# Reading the interface between a minibinder and thiol peroxidase

The starting design is a 72-residue minibinder that lays two helices against thiol peroxidase. Every structure and binding outcome here comes from a prediction model, not from measurement.

Target sequence: MIIENKQERTGVVTFKGKPVTLAGRELTVGDAAPDVALVAANLSDVLPLASSEGTARLFVIVPSVDTSVCSMESKKFSEALKAFPADAPVTTFVVSVDLPFAQKRWCGAEGVDNLRLLSDYRGLPWGNAWGLTIKEMSLLARAVYVVDKSGRVTYREIVGEVAQEPDYAAAIAALKAASV

Starting design: DNEMKKFIRYFLRKAYIYKKEYKEFIKEQKEKRKNSKSKEEIKEAKFNIKQGKELLEQAKIRIARSKRLLAQ

Modelled complex:
Amino acid sequence: MIIENKQERTGVVTFKGKPVTLAGRELTVGDAAPDVALVAANLSDVLPLASSEGTARLFVIVPSVDTSVCSMESKKFSEALKAFPADAPVTTFVVSVDLPFAQKRWCGAEGVDNLRLLSDYRGLPWGNAWGLTIKEMSLLARAVYVVDKSGRVTYREIVGEVAQEPDYAAAIAALKAASV
Amino acid sequence: DNEMKKFIRYFLRKAYIYKKEYKEFIKEQKEKRKNSKSKEEIKEAKFNIKQGKELLEQAKIRIARSKRLLAQ
């Protein structure tokens, strides 16, 4: 018998009403968030937690920046983040499997410059470590996580239907709480 | 099923666009490497060529994956 770190969850997420499977180890409130390399727009590797030490982190996870829902979501988070003081110890990442040029084009077209776009294109190692990979499509689920300064998850929402938006107010409240 | 396949066809079309873009990016970086007078710019161009080739391969993998998913 082969024991693998391949956890699968059904019944959590639908894609346009169709059930899909989440792959990877479930990451829940209280867990230490794994610091797995993602790729930034300049094509360099970034460890999200190590690159944001001293801050509370909001992770906005989207299936693709090439969809209208992801565009709406990123604009709403970008606008909501303006309520924080300029020196607030917070960092916001947008994570998707889009290749960096798609993310760069999207960022310029939408004018959202208070979000750090990171790509999980190298086979979803980050998504698998966070339990957010949609197995059937090799995309990330739509989700929001807050990770405090110590690197622990303090808030999560996995959006049950991929085409729907997350709870922006709850996410921002959780980020504020983690930033003090 | 029909809505999911429609979405996968959209991503397949995007993957072909990205394949073309990474081919052009690699070409641009090779030209920069050839023509630059700065050691730092040449080093950056070499890095970008390496990363661009990896990304081109990823675009090809996505094309193959999307075709496989559509065949289901």
């Amino acid at each position: 018998m082969i024991i693998e770190n391949k956890q699968e969850r059904t019944g959590v997420v639908t894609f346009k009403g169709k059930p899909v499977t989440l792959a990877g180890r479930e990451l829940t409130v209280g867990d230490a968030a794994p610091d797995v390399a993602l790729v930034a727009a300049n094509l360099s590797d970034v460890l999200p937690l190590a690159s944001s030490e001293g801050t509370a982190r909001l992770f906005v996870i989207v299936p693709s920046v090439d969809t209208s829902v992801c565009s709406m979501e990123s604009k709403k988070f970008s606008e909501a983040l303006k309520a924080f003081p300029a020196d607030a110890p917070v960092t916001t990442f947008v994570v998707s499997v889009d290749l960096p040029f798609a993310q760069k084009r999207w960022c310029g077209a939408e004018g959202v410059d208070n979000l750090r776009l990171l790509s999980d294109y190298r086979g979803l190692p980050w998504g698998n470590a966070w339990g957010l990979t949609i197995k059937e499509m090799s995309l990330l689920a739509r989700a929001v996580y807050v990770v405090d300064k110590s690197g622990r998850v303090t808030y999560r929402e996995i959006v049950g239907e991929v085409a729907q938006e997350p709870d922006y107010a709850a996410a921002i409240a959780a980020l504020k709480a983690a930033s003090v | 099923d029909n809505e999911m396949k429609k979405f996968i066809r959209y991503f397949l079309r995007k993957a072909y666009i990205y394949k073309k873009e990474y081919k052009e990016f690699i070409k641009e970086q090779k030209e920069k490497r050839k023509n630059s007078k700065s050691k730092e710019e040449i080093k950056e161009a070499k890095f970008n060529i390496k990363q661009g080739k990896e990304l081109l391969e990823q675009a090809k993998i996505r094309i193959a994956r999307s075709k496989r998913l559509l065949a289901q």

On the binder's first helix, Met4, Phe7 and Phe11 cover a hydrophobic patch formed by target Phe15, Met137 and Leu139. Binder Tyr10, Lys14 and Tyr18 gather around target Asp66, while binder Glu21 pairs with target Arg105. Further along, binder Tyr22 and Phe25 rest on target Phe101. The second helix runs back across the target's Leu43, Tyr121, Leu99 and Ser138.

Each mutant is made from the incumbent, the best design so far, and compared with it.

## 1. N48L

Problem: What does N48L do on the second helix?

Solution: The mutant ranks about the same and is not kept. Binder Asn48 only grazes target Leu43, and leucine merely brushes target Asn42 and Leu43, probably burying too little surface to matter.

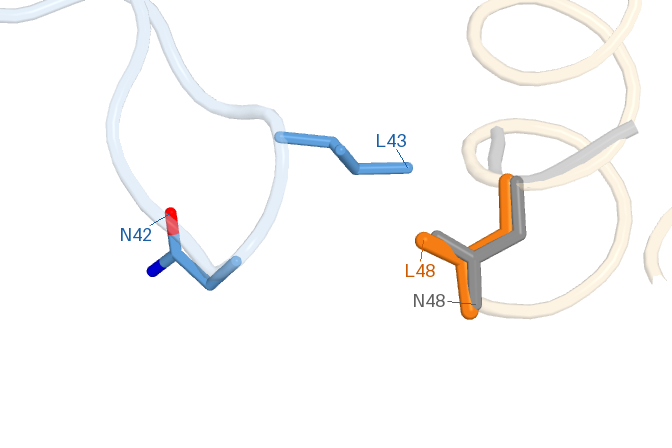
N48L is shown with the old side chain in gray, the new one in orange, and target Asn42 and Leu43 in blue. Each close-up shows one of several predicted models, with close polar atoms joined by dashes; the text follows the consensus of the predictions, so the two can differ.

## 2. I8M

Problem: How does I8M fare on the first helix?

Solution: It is level by the score, so the incumbent stays. Binder Ile8 skims target Met137, while methionine finds no lasting partner. Elsewhere, binder Glu3 gains a salt bridge to target Lys16, and binder Glu54 stops packing against target Tyr121.

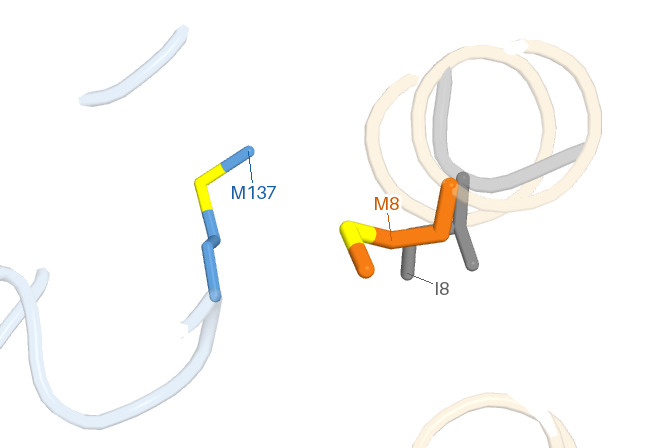
I8M is shown beside target Met137.

## 3. Y10M

Problem: What follows when Y10M trades a first-helix ring for a flexible chain?

Solution: The mutant ranks higher and becomes the incumbent. Binder Tyr10 lies against target Asp66 and hydrogen-bonds to its backbone, whereas methionine keeps only the packing. A flexible chain may fit more easily, but the contacts alone do not explain the gain.

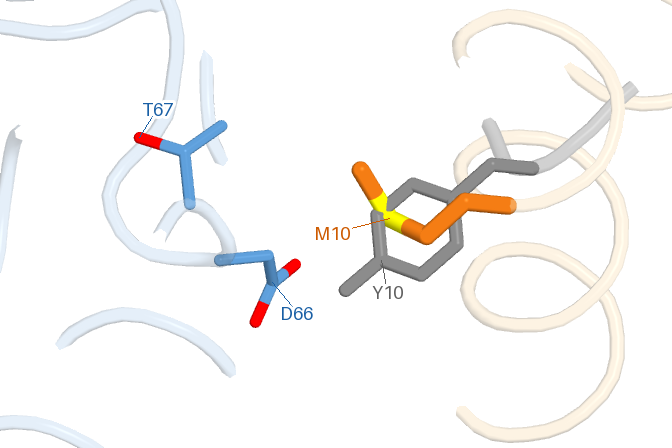
Y10M is shown with target Asp66 and Thr67.

## 4. Y18D

Problem: How does Y18D, an acid midway along the first helix, compare?

Solution: It is far superior by the score and is carried forward. Binder Tyr18 hydrogen-bonds to target Asp66 and touches target Ala102. Aspartate instead meets target Leu99 and forms a salt bridge with target Arg105.

Binder Lys14 also gains a hydrogen bond to target Ser64, a salt bridge to target Asp98 and contact with target Ala102, although some packing is lost elsewhere. The short acid plausibly both complements the arginine and leaves the lysine room to settle.

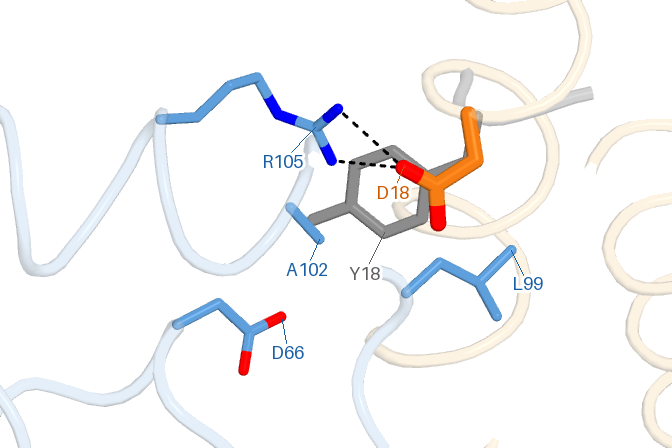
Y18D is shown among target Asp66, Leu99, Ala102 and Arg105.

## 5. K14N, Y22F, E31A, E54P

Problem: What do K14N, Y22F, E31A and E54P do together?

Solution: The set is computed to be unfavorable and is dropped. Binder Asn14 hydrogen-bonds to target Asp66 but lacks lysine's salt bridges to target Asp66 and Asp98. Binder Phe22 loses the hydrogen bond to target Phe101's backbone, and binder Pro54 gives up target Tyr121 and Arg122. Binder position 31 has no steady contact either way. Proline may also strain the second helix, but no single change can be blamed.

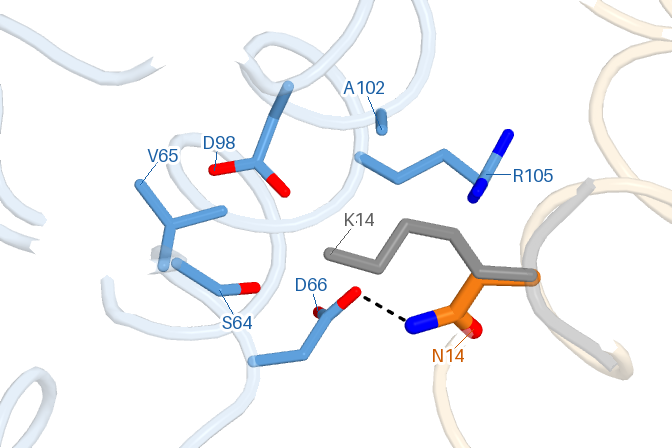
K14N is shown with target residues including Ser64, Asp66 and Asp98.

## 6. K14R, E54H, L55F, R62I

Problem: Where does a mutant with K14R, E54H, L55F and R62I rank?

Solution: It ranks lower, and the incumbent stands. Binder Arg14 preserves lysine's salt bridges, and binder Phe55 adds target Val39 to leucine's contacts. However, binder His54 loses the salt bridge to target Arg122, and binder Ile62 loses the hydrogen bond to target Val97's backbone. Binder Asp18 and Tyr22 also come off target Leu99, so the combination may disturb the central packing.

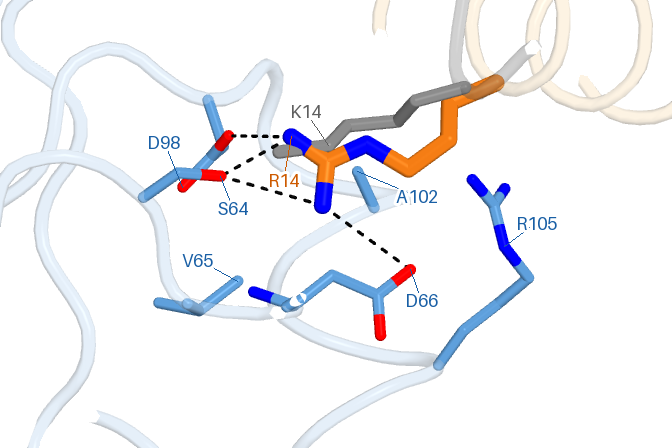
K14R is shown near target Ser64, Asp66, Asp98 and Ala102.

## 7. K14E

Problem: What happens when K14E alone reverses this charge?

Solution: The mutant is far inferior by the score and is set aside. Binder Lys14 bridges to target Asp66 and Asp98, whereas glutamate turns to target Arg105 and Trp106. In this incumbent, the new partners apparently cannot make up for the old ones.

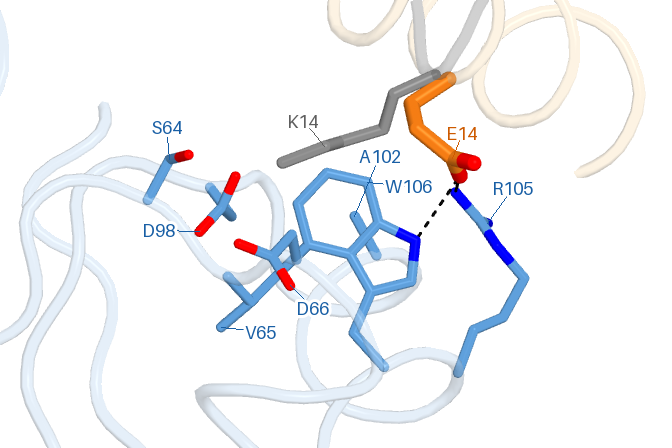
K14E is shown with target residues including Asp66, Asp98, Arg105 and Trp106.

## 8. R62N

Problem: What does shortening a second-helix side chain with R62N do?

Solution: The change is computed to be neutral and is not adopted. Binder Arg62 hydrogen-bonds to target Val97's backbone and leans on target Leu99, which asparagine hardly reaches. Binder Arg65 picks up packing against target Ser138. The lost contacts appear dispensable.

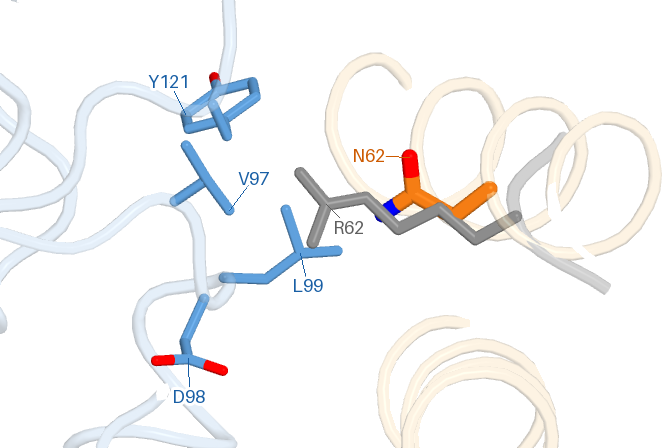
R62N is shown with target Val97, Asp98, Leu99 and Tyr121.

## 9. K14N, F47W, N48Y, R62N

Problem: How do K14N, F47W, N48Y and R62N fare as a group?

Solution: The mutant roughly ties with the incumbent, which stays. Binder Asn14 replaces lysine's salt bridges with hydrogen bonds to target Asp66 and Arg105. Binder Trp47 keeps target Leu43 but loses target Ser44, binder Tyr48 settles against that same leucine, and binder Asn62 again makes little contact. Gains may offset losses; in any case, a positive charge at binder position 14 is not always needed.

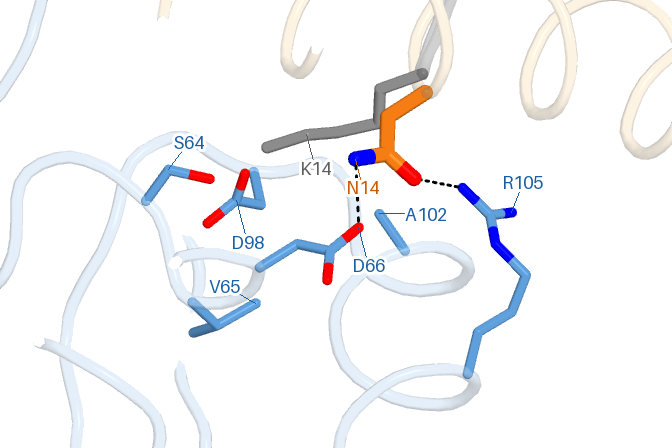
K14N is shown near target Asp66, Asp98 and Arg105.

## 10. D1Q

Problem: What is the effect of D1Q, in the loop that begins the binder?

Solution: It ranks far lower and is discarded. Binder Asp1 only brushes target Lys18, and glutamine holds no steady contact. Binder Glu3 gains packing with target Lys16, while binder Phe47 loses target Ser44. These small shifts do not explain so large a drop.

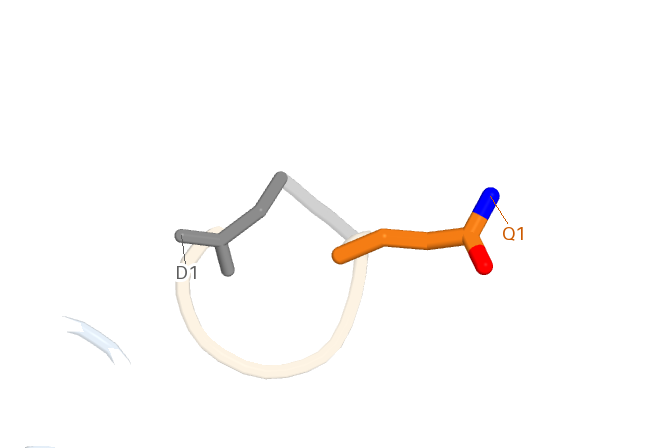
D1Q is shown with the old binder laid onto the new pose and no target residue near enough to draw.

## 11. E21Y

Problem: How does E21Y, a ring in place of a first-helix acid, compare?

Solution: This mutant is inferior by the score and is not kept. Binder Glu21 forms a salt bridge with target Arg105, while tyrosine lies against target Phe101 instead. Binder Ile17 and Asp18 lose their packing and salt bridge, respectively, with that arginine, and binder Phe25 loses target Phe101. The ring seems to displace a neighbor while breaking up a charged cluster.

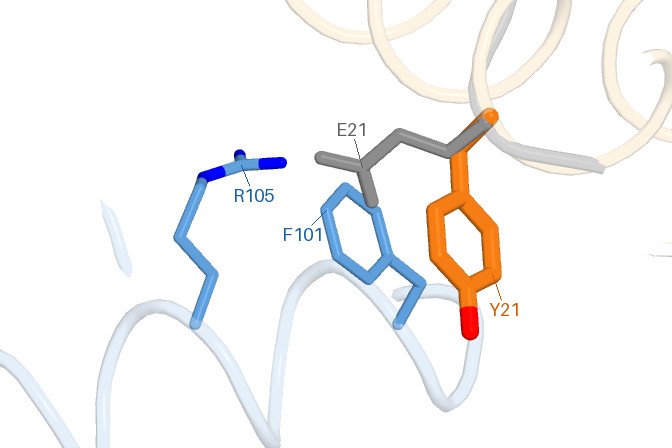
E21Y is shown with target Phe101 and Arg105.

## 12. F11L, K14E, Q58W, R62N

Problem: What comes of combining F11L, K14E, Q58W and R62N?

Solution: The combination is computed to be favorable, and all four changes enter the incumbent. Binder Leu11 keeps phenylalanine's contact with target Leu139. Binder Trp58 covers target Leu99 and Tyr121, as glutamine does, and adds target Arg122, against which binder Glu54 now also packs. Binder Glu14 touches target Ala102 but sits near the like charge of target Asp98, and binder Asn62 scarcely reaches target Leu99.

Alone, K14E ranks far lower and R62N is neutral, so a change's company matters. The broad tryptophan ring is a plausible contributor, but no mutant isolates it.

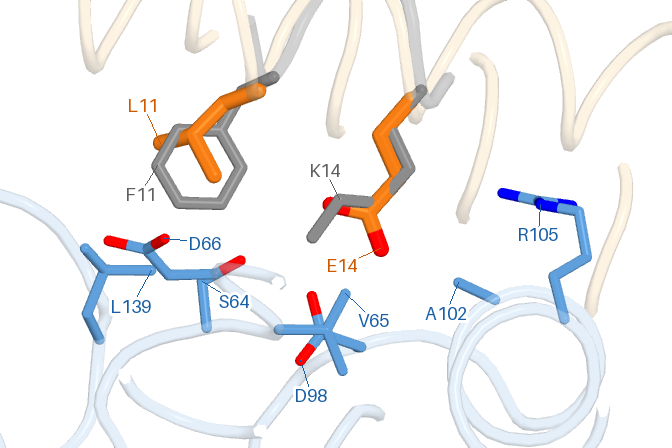
K14E and F11L are shown with target residues including Asp98, Ala102 and Leu139.

## 13. N48S

Problem: What does N48S, a smaller polar residue on the second helix, do?

Solution: The rank is essentially unchanged, and the incumbent remains. Serine gives up binder Asn48's faint contact with target Asn42 and Leu43. Like the leucine result, this suggests a tolerant position at the rim.

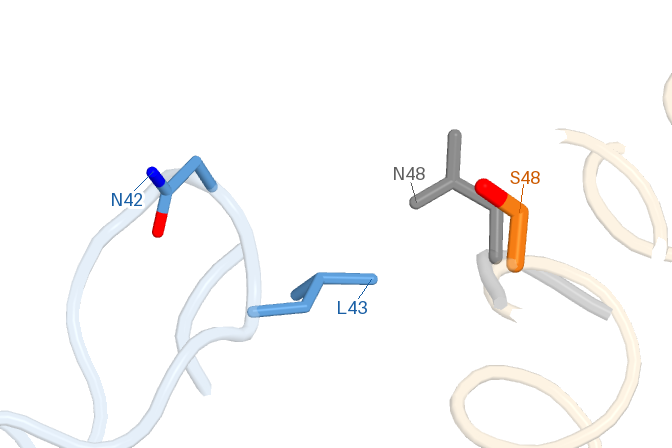
N48S is shown beside target Asn42 and Leu43.

## 14. F25V, L55A, A59L, R65Q

Problem: How does redistributing bulk through F25V, L55A, A59L and R65Q turn out?

Solution: It is computed to be strongly unfavorable and is dropped. Binder Val25 loses target Leu43, and binder Ala55 loses target Leu43, Leu99 and Pro100. Binder Leu59 presses on target Leu99, which alanine only skims, and binder Gln65 hydrogen-bonds to target Ser138 in place of packing. Hollowing the hydrophobic center and crowding its edge could both contribute.

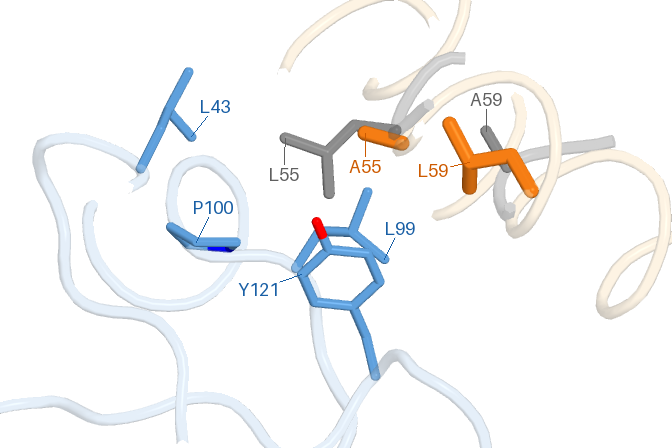
L55A and A59L are shown with target Leu43, Leu99, Pro100 and Tyr121.

## 15. M10Y, E21I, Q51F, N62L

Problem: Where do M10Y, E21I, Q51F and N62L leave the design?

Solution: The mutant ranks far lower, so the incumbent holds. Binder Tyr10 regains its hydrogen bond to target Asp66's backbone, but binder Ile21 cannot pair with target Arg105. Binder Phe51 touches target Leu43 without glutamine's hydrogen bond to its backbone, and binder Leu62 finds no steady partner. Binder Tyr22 also loses its bond to target Phe101. The missing polar anchors may be responsible, though their shares cannot be separated.

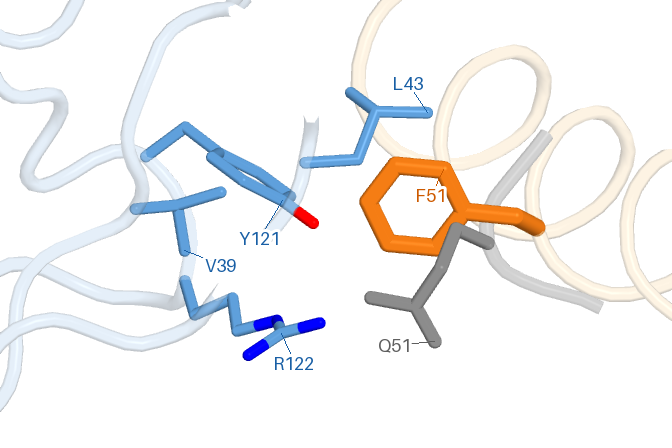
Q51F is shown with target Val39, Leu43, Tyr121 and Arg122.

## 16. E14S

Problem: What happens when E14S removes a charge from the first helix?

Solution: By the score it is a draw, and the change is not taken up. Serine sheds binder Glu14's closeness to target Asp98 and its contact with target Ala102, and hydrogen-bonds to target Arg105. Glutamate itself therefore seems unnecessary for the incumbent's standing.

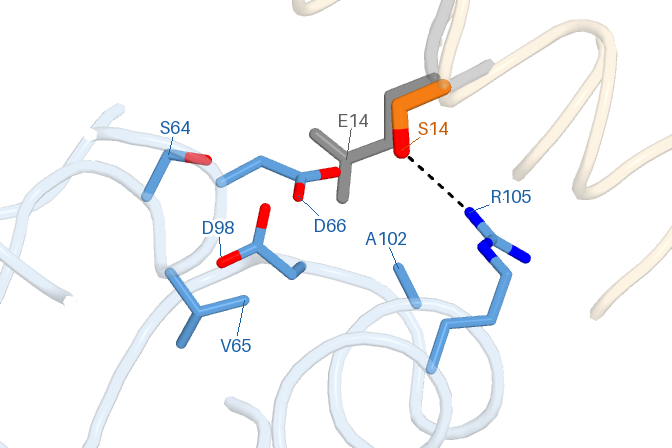
E14S is shown near target Asp98, Ala102 and Arg105.

## 17. A59I

Problem: How does A59I fare alone on the second helix?

Solution: It is far inferior by the score and is rejected. Isoleucine rests against target Leu99, which binder Ala59 hardly meets. Despite small gains elsewhere, binder Asp18 loses that leucine, and binder Ile17 and Glu21 stop packing against target Arg105. The mutant containing A59L shows similar losses, suggesting that bulk here wedges the first helix away from the target.

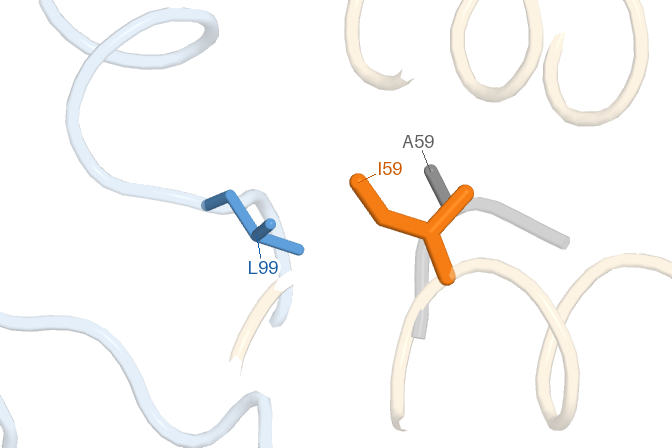
A59I is shown beside target Leu99.

## What the target wants from a binder

The best design is mutant 12, which carries Y10M, F11L, K14E, Y18D, Q58W and R62N and ranks far higher than the start.

Final design: DNEMKKFIRMLLREAYIDKKEYKEFIKEQKEKRKNSKSKEEIKEAKFNIKQGKELLEWAKINIARSKRLLAQ

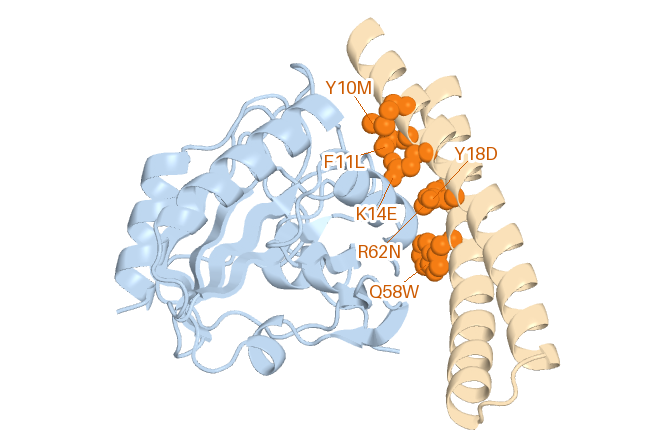
The final complex is shown with the target in pale blue, the binder in pale orange, and side chains that differ from the start as orange spheres.

The predictions favor hydrophobic cover in two places. Binder Met4, Phe7 and Leu11 sit over target Phe15, Met137 and Leu139. Binder Tyr22, Phe25, Phe47, Leu55 and Trp58 spread across target Leu43, Leu99, Phe101 and Tyr121, with a small alanine preferred at binder position 59.

They also favor acids at binder positions 18 and 21, facing target Arg105, each supported by a single change. Evidence from grouped changes, which is less certain, supports keeping the hydrogen bonds from binder Tyr22 and Gln51 to the target backbone, and the salt bridge from binder Glu54 to target Arg122.

Binder positions 48 and 62 tolerate the single changes tried, while position 14 must be judged in context. The predictions count against tyrosine at binder positions 10, 18 and 21, bulk at 59 and, for unexplained reasons, glutamine at 1. More tentatively, they discourage shrinking binder Phe25 and Leu55 or placing proline within the second helix.